# Redesigning a minibinder for a tetratricopeptide repeat protein

The target is a tetratricopeptide repeat protein from Chloroflexota.

Target sequence: MTISDDGQSEANKSDIDFPPKTSDDFFRRGLKNAQLGILDKAVSDFEEAAWLDPENHEIQFNLGTAYLSMGDFEQAISNFSKAIKLKPDVADIYGNRAVAHAAIGQDIESEKDFDEAVRLGAPPDGLGVSNRLCEG

Starting binder: SEADRQKLRRLRKFRSKAREVIEELEEQREEAEESDDDDAEERLRYIAHRLAQQENYLRIAERLIEQVEERLQ

Predicted starting complex, target first:
């Protein structure tokens, strides 16, 4: 037993020398892998981040977006739905879920989500930008 | 496979829809750029945001279409 087991900044060296350990570490690596187009590794990192921090809507949103980019639309919908439950006022989550719904032929659900995404980003009444454009 | 061909049809339909939305937003941008209305600058910011969203959706669809086409070759 040593008296000095409190004072060394081994955590600082661990940040430099070791793999991700926290939810945020995994999330940041997942973002990097997604930017590089390495989507399977991004999903793995985001899933670990979500397991460590299950109430973070950003993790669920990015996980869903990675699945969407891979063409796994049902899994993407699942993750976007979790993100919406956690934070229901983020327009982009509805917009991305709408893409996934359209890709699997769920046109009614896709239209509902596009409408909600437009509503959450809509200008004040009377501007002249048509909300119906997002519906097609 | 038939599942892949259906997926390709749906993605191509989505791509066409996204392109139509982008065209209408670009027309609205041109109209707002020529407008003397007090709210024109706010409308331009909203339109720019909407274009960025739609262009992102279009890029996703185009990537997915390419992937499915490669599988069907």
């Amino acid at each position: 037993m040593t008296i000095s087991d409190d004072g060394q900044s081994e955590a600082n060296k661990s940040d430099i020398d070791f793999p991700p350990k926290t939810s945020d570490d995994f999330f940041r690596r997942g973002l990097k892998n997604a930017q590089l187009g390495i989507l399977d590794k991004a999903v793995s990192d985001f899933e670990e981040a979500a397991w460590l921090d299950p109430e973070n809507h950003e993790i669920q949103f990015n996980l869903g977006t990675a699945y969407l980019s891979m063409g796994d639309f049902e899994q993407a919908i699942s993750n976007f739905s979790k993100a919406i439950k956690l934070k229901p006022d983020v327009a982009d989550i509805y917009g991305n879920r709408a893409v996934a719904h359209a890709a699997i032929g769920q046109d009614i659900e896709s239209e509902k989500d596009f409408d909600e995404a437009v509503r959450l980003g809509a200008p004040p009444d009377g501007l002249g930008v048509s909300n119906r454009l997002c519906e097609g | 496979s038939e599942a892949d061909r259906q997926k390709l049809r749906r993605l191509r339909k989505f791509r066409s829809k996204a392109r139509e939305v982008i065209e209408e937003l670009e027309e609205q941008r041109e109209e707002a750029e020529e407008s003397d209305d007090d709210d024109a600058e706010e409308r331009l910011r909203y339109i720019a945001h909407r274009l960025a969203q739609q262009e992102n959706y279009l890029r996703i669809a185009e990537r997915l279409i390419e992937q499915v086409e490669e599988r069907l070759q």

All structures and binding effects here are computed, not measured.

## I47L

Problem: What does I47L do in the binder's second helix?

Solution: The replacement is predicted to be tolerated, with no clear change, so the starting design stays. Leu47 loses isoleucine's contact with target Val129, while binder Arg10 and Leu11 settle against target Ala102 and Ala103, perhaps compensating.

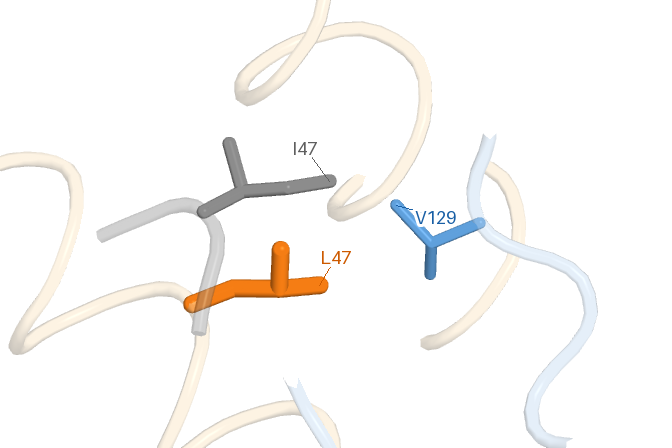
I47L beside target Val129, with the old side chain gray, the new one orange and target residues blue. Throughout, dashed lines are the polar contacts of just the one model drawn; some don't hold up in repeat predictions, and the text doesn't count them.

## L11A + V21I + E24N

Problem: How does the first helix take L11A + V21I + E24N?

Solution: The modelled interface deteriorates, and the mutant cannot be reliably placed. Beforehand, binder Leu11 grazes target Ala103, Val21 rests on target Leu133, and Glu24 has no steady partner. Shrinking one hydrophobic side chain and enlarging another may spoil the fit.

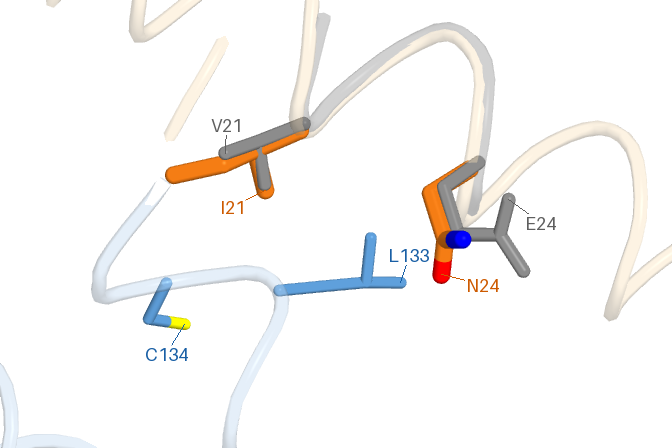
V21I + E24N overlaid on the earlier pose, near target Leu133 and Cys134.

## F14L + L25I

Problem: What follows from F14L + L25I, also in the first helix?

Solution: The pair is predicted to diminish binding and leaves the pose uncertain. Binder Phe14 originally lies against target Val99 and Phe114, whereas Leu25 makes no lasting contact, so losing the aromatic ring seems the likelier cause.

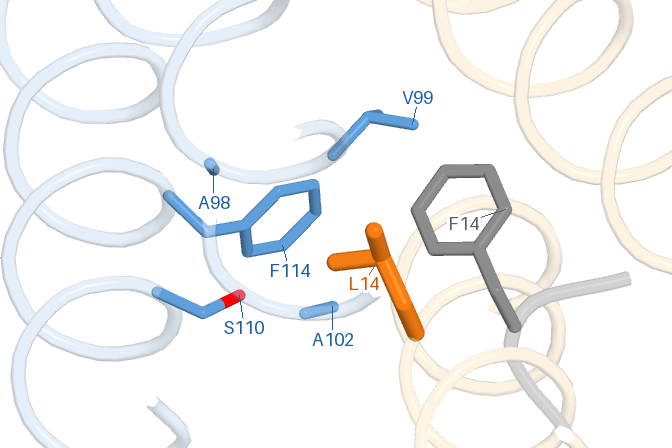
F14L among target Ala98, Val99, Ala102 and Phe114.

## R10I + D39M + R43E

Problem: R10I + D39M + R43E alters charges on both helices and the loop. What happens?

Solution: This is predicted to be damaging, with no dependable pose. Binder Arg10 starts against target Ile104 and Gly105, while target Leu127 meets binder Arg43 and, faintly, Asp39. Either lost packing or altered charge could be responsible.

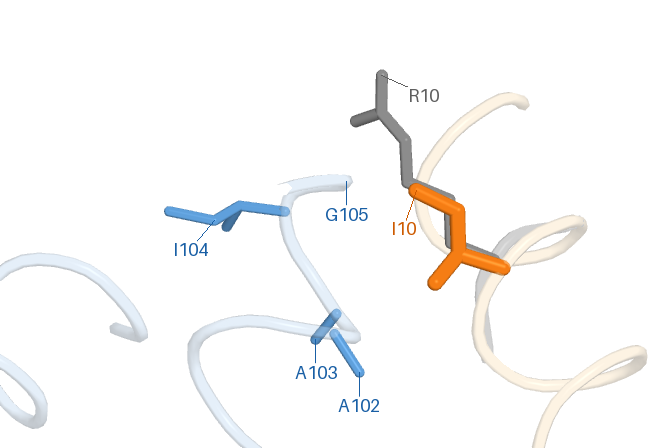
R10I overlaid on the earlier pose, near target Ile104 and Gly105.

## L11F + R63M

Problem: How does L11F + R63M, one replacement per helix, fare?

Solution: Predicted binding diminishes, and the placement becomes unclear. Binder Leu11 and Arg63 originally only brush target Ala103 and Ser69, respectively. Such light contacts do not explain the result.

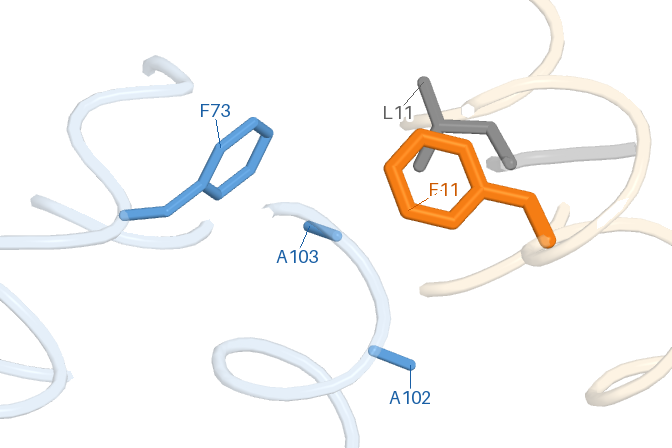
L11F near target Phe73, Ala102 and Ala103.

## F14W + V21E + L25F

Problem: What if the first helix receives F14W + V21E + L25F?

Solution: The modelled interface deteriorates, without a convincing pose. Tryptophan may crowd the spot that binder Phe14 occupies on target Val99 and Phe114, and Glu21 brings charge where valine meets target Leu133. Binder Leu25 has no stable contact to lose.

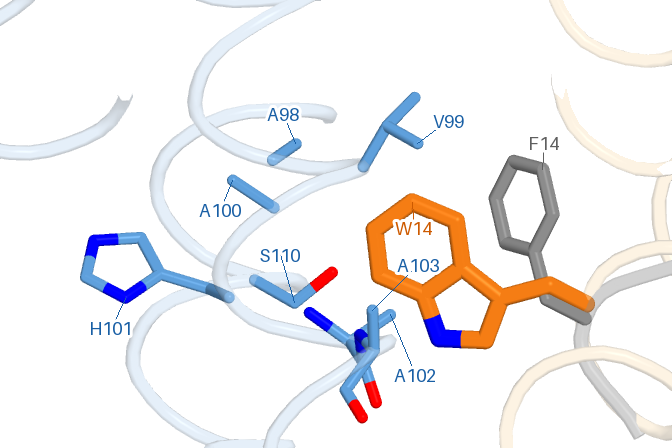
F14W overlaid on the earlier pose, near target Ala98, Val99 and Ala102.

## E42F + R50M + Q67L

Problem: E42F + R50M + Q67L makes the second helix more hydrophobic. What is the effect?

Solution: The combination is predicted to be damaging, and its pose is unresolved. The original contacts are faint: binder Glu42 with target Leu127, Arg50 with target Val118, Val129 and Ser130, and Gln67 with target Ser69 and Met70. Greasier side chains may gain little burial there.

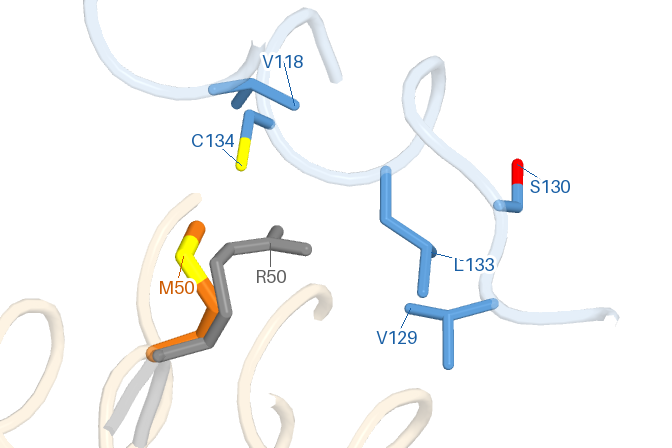
R50M overlaid on the earlier pose, near target Val118, Val129 and Ser130.

## R10H + E42D + Y46A

Problem: What comes of R10H + E42D + Y46A, spread over both helices?

Solution: The modelled interface improves greatly, making this the best design so far. Binder His10 keeps target Gly105, leaves Ile104 and hydrogen-bonds to Asp107. Binder Asp42 drops a marginal contact with target Leu127. Where binder Tyr46 covers target Gly121, Ala122, Pro123 and Val129, alanine keeps only Pro123.

Binder Leu11, Phe14 and Gln54 also gain packing against target Ala103, Ala102 and Phe114, respectively. Removing the bulky tyrosine may let the helices seat better, though no single replacement can be credited.

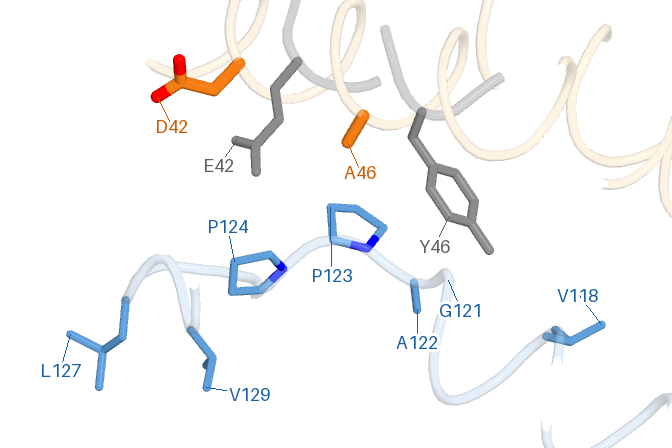
Y46A + E42D near target Gly121, Pro123, Leu127 and Val129.

## L11F + K13F + A61S

Problem: How does this new design respond to L11F + K13F + A61S?

Solution: Predicted binding diminishes sharply, with no trustworthy pose. In the first helix, Phe13 cannot keep lysine's salt bridge to target Asp107, and Phe11 may be too bulky against target Ala103. Binder Ala61, in the second, only skims target Val99 beforehand.

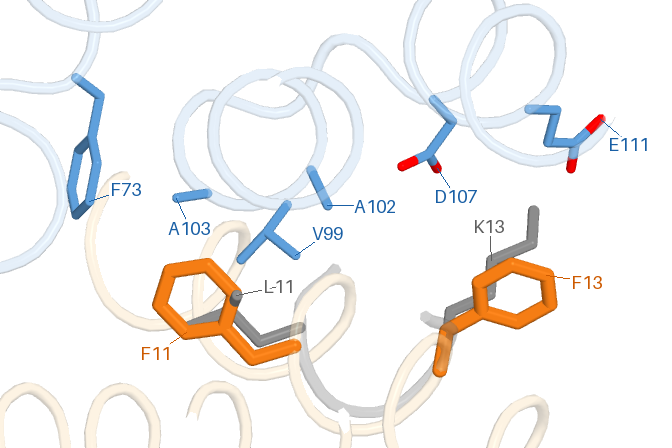
L11F + K13F overlaid on the earlier pose, near target Ala103 and Asp107.

## F14Y + K17E + Q67E

Problem: F14Y + K17E + Q67E adds a hydroxyl and two acids. What results?

Solution: The set is predicted to be severely damaging, leaving the placement in doubt. The hydroxyl may sit badly where binder Phe14 covers nonpolar target Ala98, Val99, Ala102 and Phe114. Binder Glu17 replaces a lysine lying on target Phe114 and may repel nearby acids. Binder Gln67 has only a glancing contact with target Ser69 to lose.

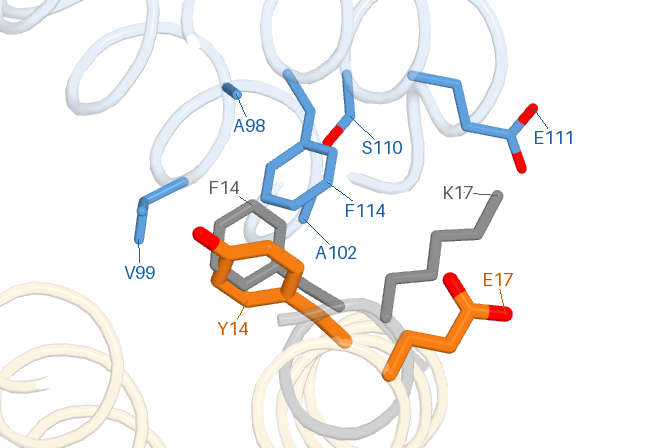
F14Y + K17E overlaid on the earlier pose, near target Val99, Glu111 and Phe114.

## Y57Q

Problem: What does Y57Q alone do in the second helix?

Solution: The modelled interface deteriorates. Tyrosine hydrogen-bonds to target Asp92 and the Ala91 backbone, and lies against Asp92, Gly95 and Ala117. Glutamine instead bonds to the target's Gly95 backbone and touches Gly95, Val99 and Phe114, apparently a poor exchange for a broad, rigid ring.

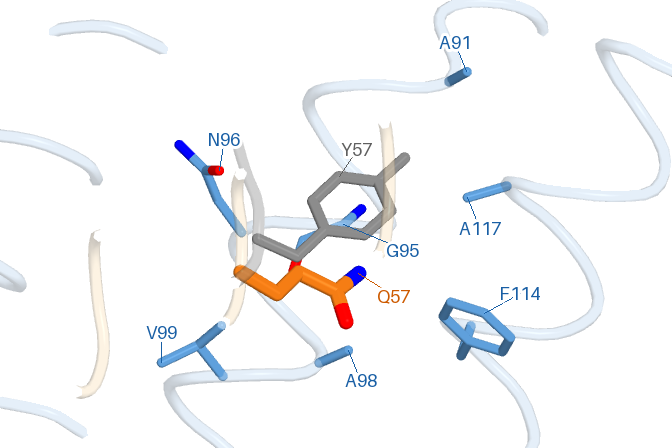
Y57Q near target Ala91, Gly95, Val99 and Phe114.

## A18V

Problem: How does A18V, in the first helix, turn out?

Solution: It is predicted to boost binding and joins the best design so far. Alanine scarcely reaches target Phe114, whereas valine rests against it, probably burying more of the ring. Binder Ile60 also gains target Val99, while binder Ala46 loses target Pro123.

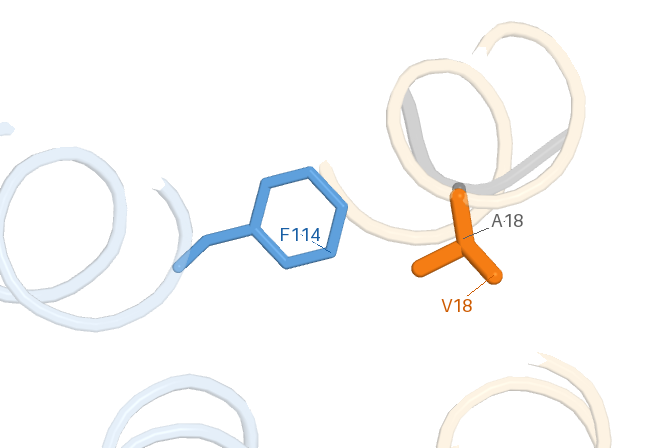
A18V beside target Phe114.

## H10W + A61K

Problem: What happens when H10W + A61K enlarges a side chain on each helix?

Solution: The modelled interface deteriorates markedly, and no clear pose emerges. Tryptophan may not fit where binder His10 touches target Gly105 and hydrogen-bonds to Asp107. Binder Lys61 could also bring unwelcome charge toward target Val99.

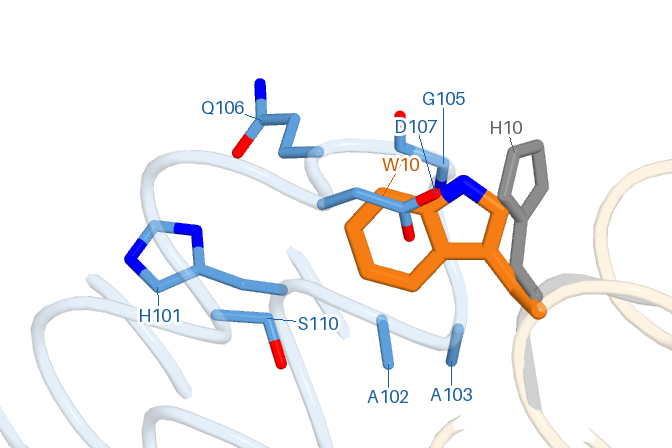
H10W overlaid on the earlier pose, near target Gly105 and Asp107.

## F14H + K17Q

Problem: Where does F14H + K17Q, in the first helix, lead?

Solution: Predicted binding diminishes steeply, without a settled pose. Histidine is smaller and more polar than binder Phe14, and probably suits the nonpolar patch around target Val99 less well. Glutamine lacks the length and charge that binder Lys17 lays against target Glu111 and Phe114.

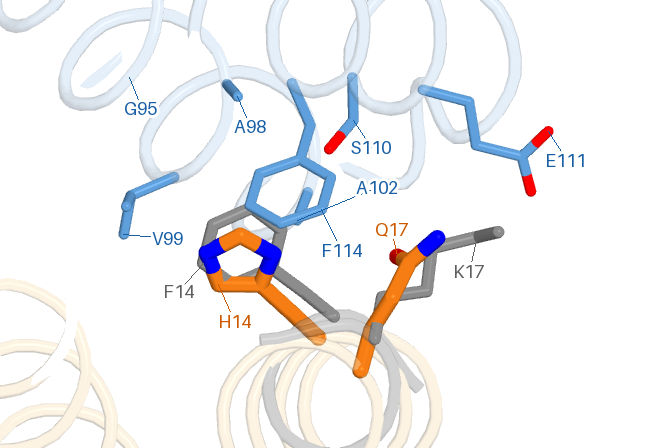
F14H + K17Q overlaid on the earlier pose, near target Val99, Glu111 and Phe114.

## H10A + R50E

Problem: What is the effect of H10A + R50E, one on each helix?

Solution: The pair is predicted to be advantageous and is carried forward. Binder Ala10 gives up the hydrogen bond to target Asp107 but still touches it and Gly105, adding Ala102. Binder Glu50 loses arginine's bond to the target's Gly121 backbone, stays against that residue and trades Ala122 for Pro123.

The pose shifts: binder Gln6 hydrogen-bonds to the target's Gly105 backbone, binder Lys7 moves from target Ala103 to Ile104, and binder Tyr57 leaves target Asp92. The new seating seems to outweigh the lost bonds.

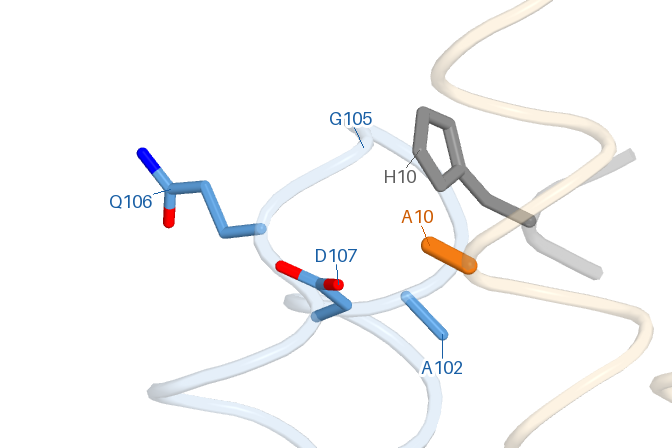
H10A near target Ala102, Gly105 and Asp107.

## K13Y + K17R + Y57L

Problem: How does K13Y + K17R + Y57L compare with the best design so far?

Solution: It is predicted to be highly damaging, with no reliable placement. Beforehand, binder Lys13 forms a salt bridge with target Glu111, Lys17 with target Glu111 and Asp115, and binder Tyr57 lies on target Gly95 and Phe114. Arginine preserves charge, so the other replacements are likelier suspects.

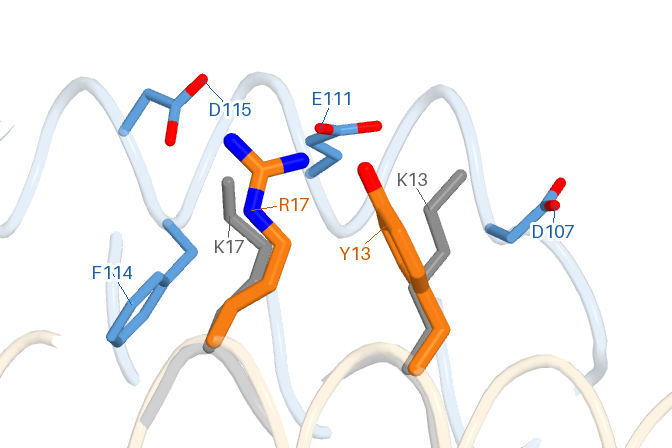
K17R + K13Y overlaid on the earlier pose, near target Glu111, Phe114 and Asp115.

## What this target wants

The overall best design carries R10A + A18V + E42D + Y46A + R50E, and its confidently modelled interface improves greatly on the start.

Final sequence: SEADRQKLRALRKFRSKVREVIEELEEQREEAEESDDDDAEDRLRAIAHELAQQENYLRIAERLIEQVEERLQ

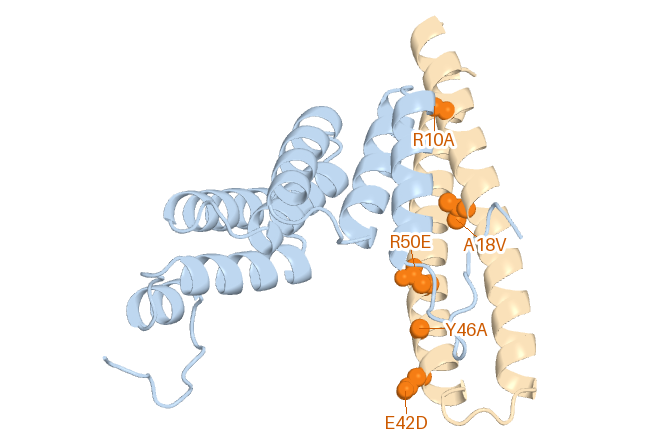
The final complex, with the target pale blue, the binder pale orange and side chains that differ from the start as orange spheres.

The predictions favor a hydrophobic core, with binder Phe14 on target Ala98, Val99, Ala102 and Phe114, and binder Leu11 on target Ala102 and Ala103. Binder Val18, Val21, Gln54 and Tyr57 gather around target Phe114. Single replacements support valine over alanine at 18 and tyrosine over glutamine at 57.

Around this core, they favor binder lysines at 13 and 17, facing the target's acidic Glu111 and Asp115, along with small residues at binder positions 10 and 46 and glutamate at 50. They argue against bulky aromatics at 10, 11 or 13, a change of size or polarity at 14, and loss of either lysine's charge, although these lessons come from mutants with several replacements at once.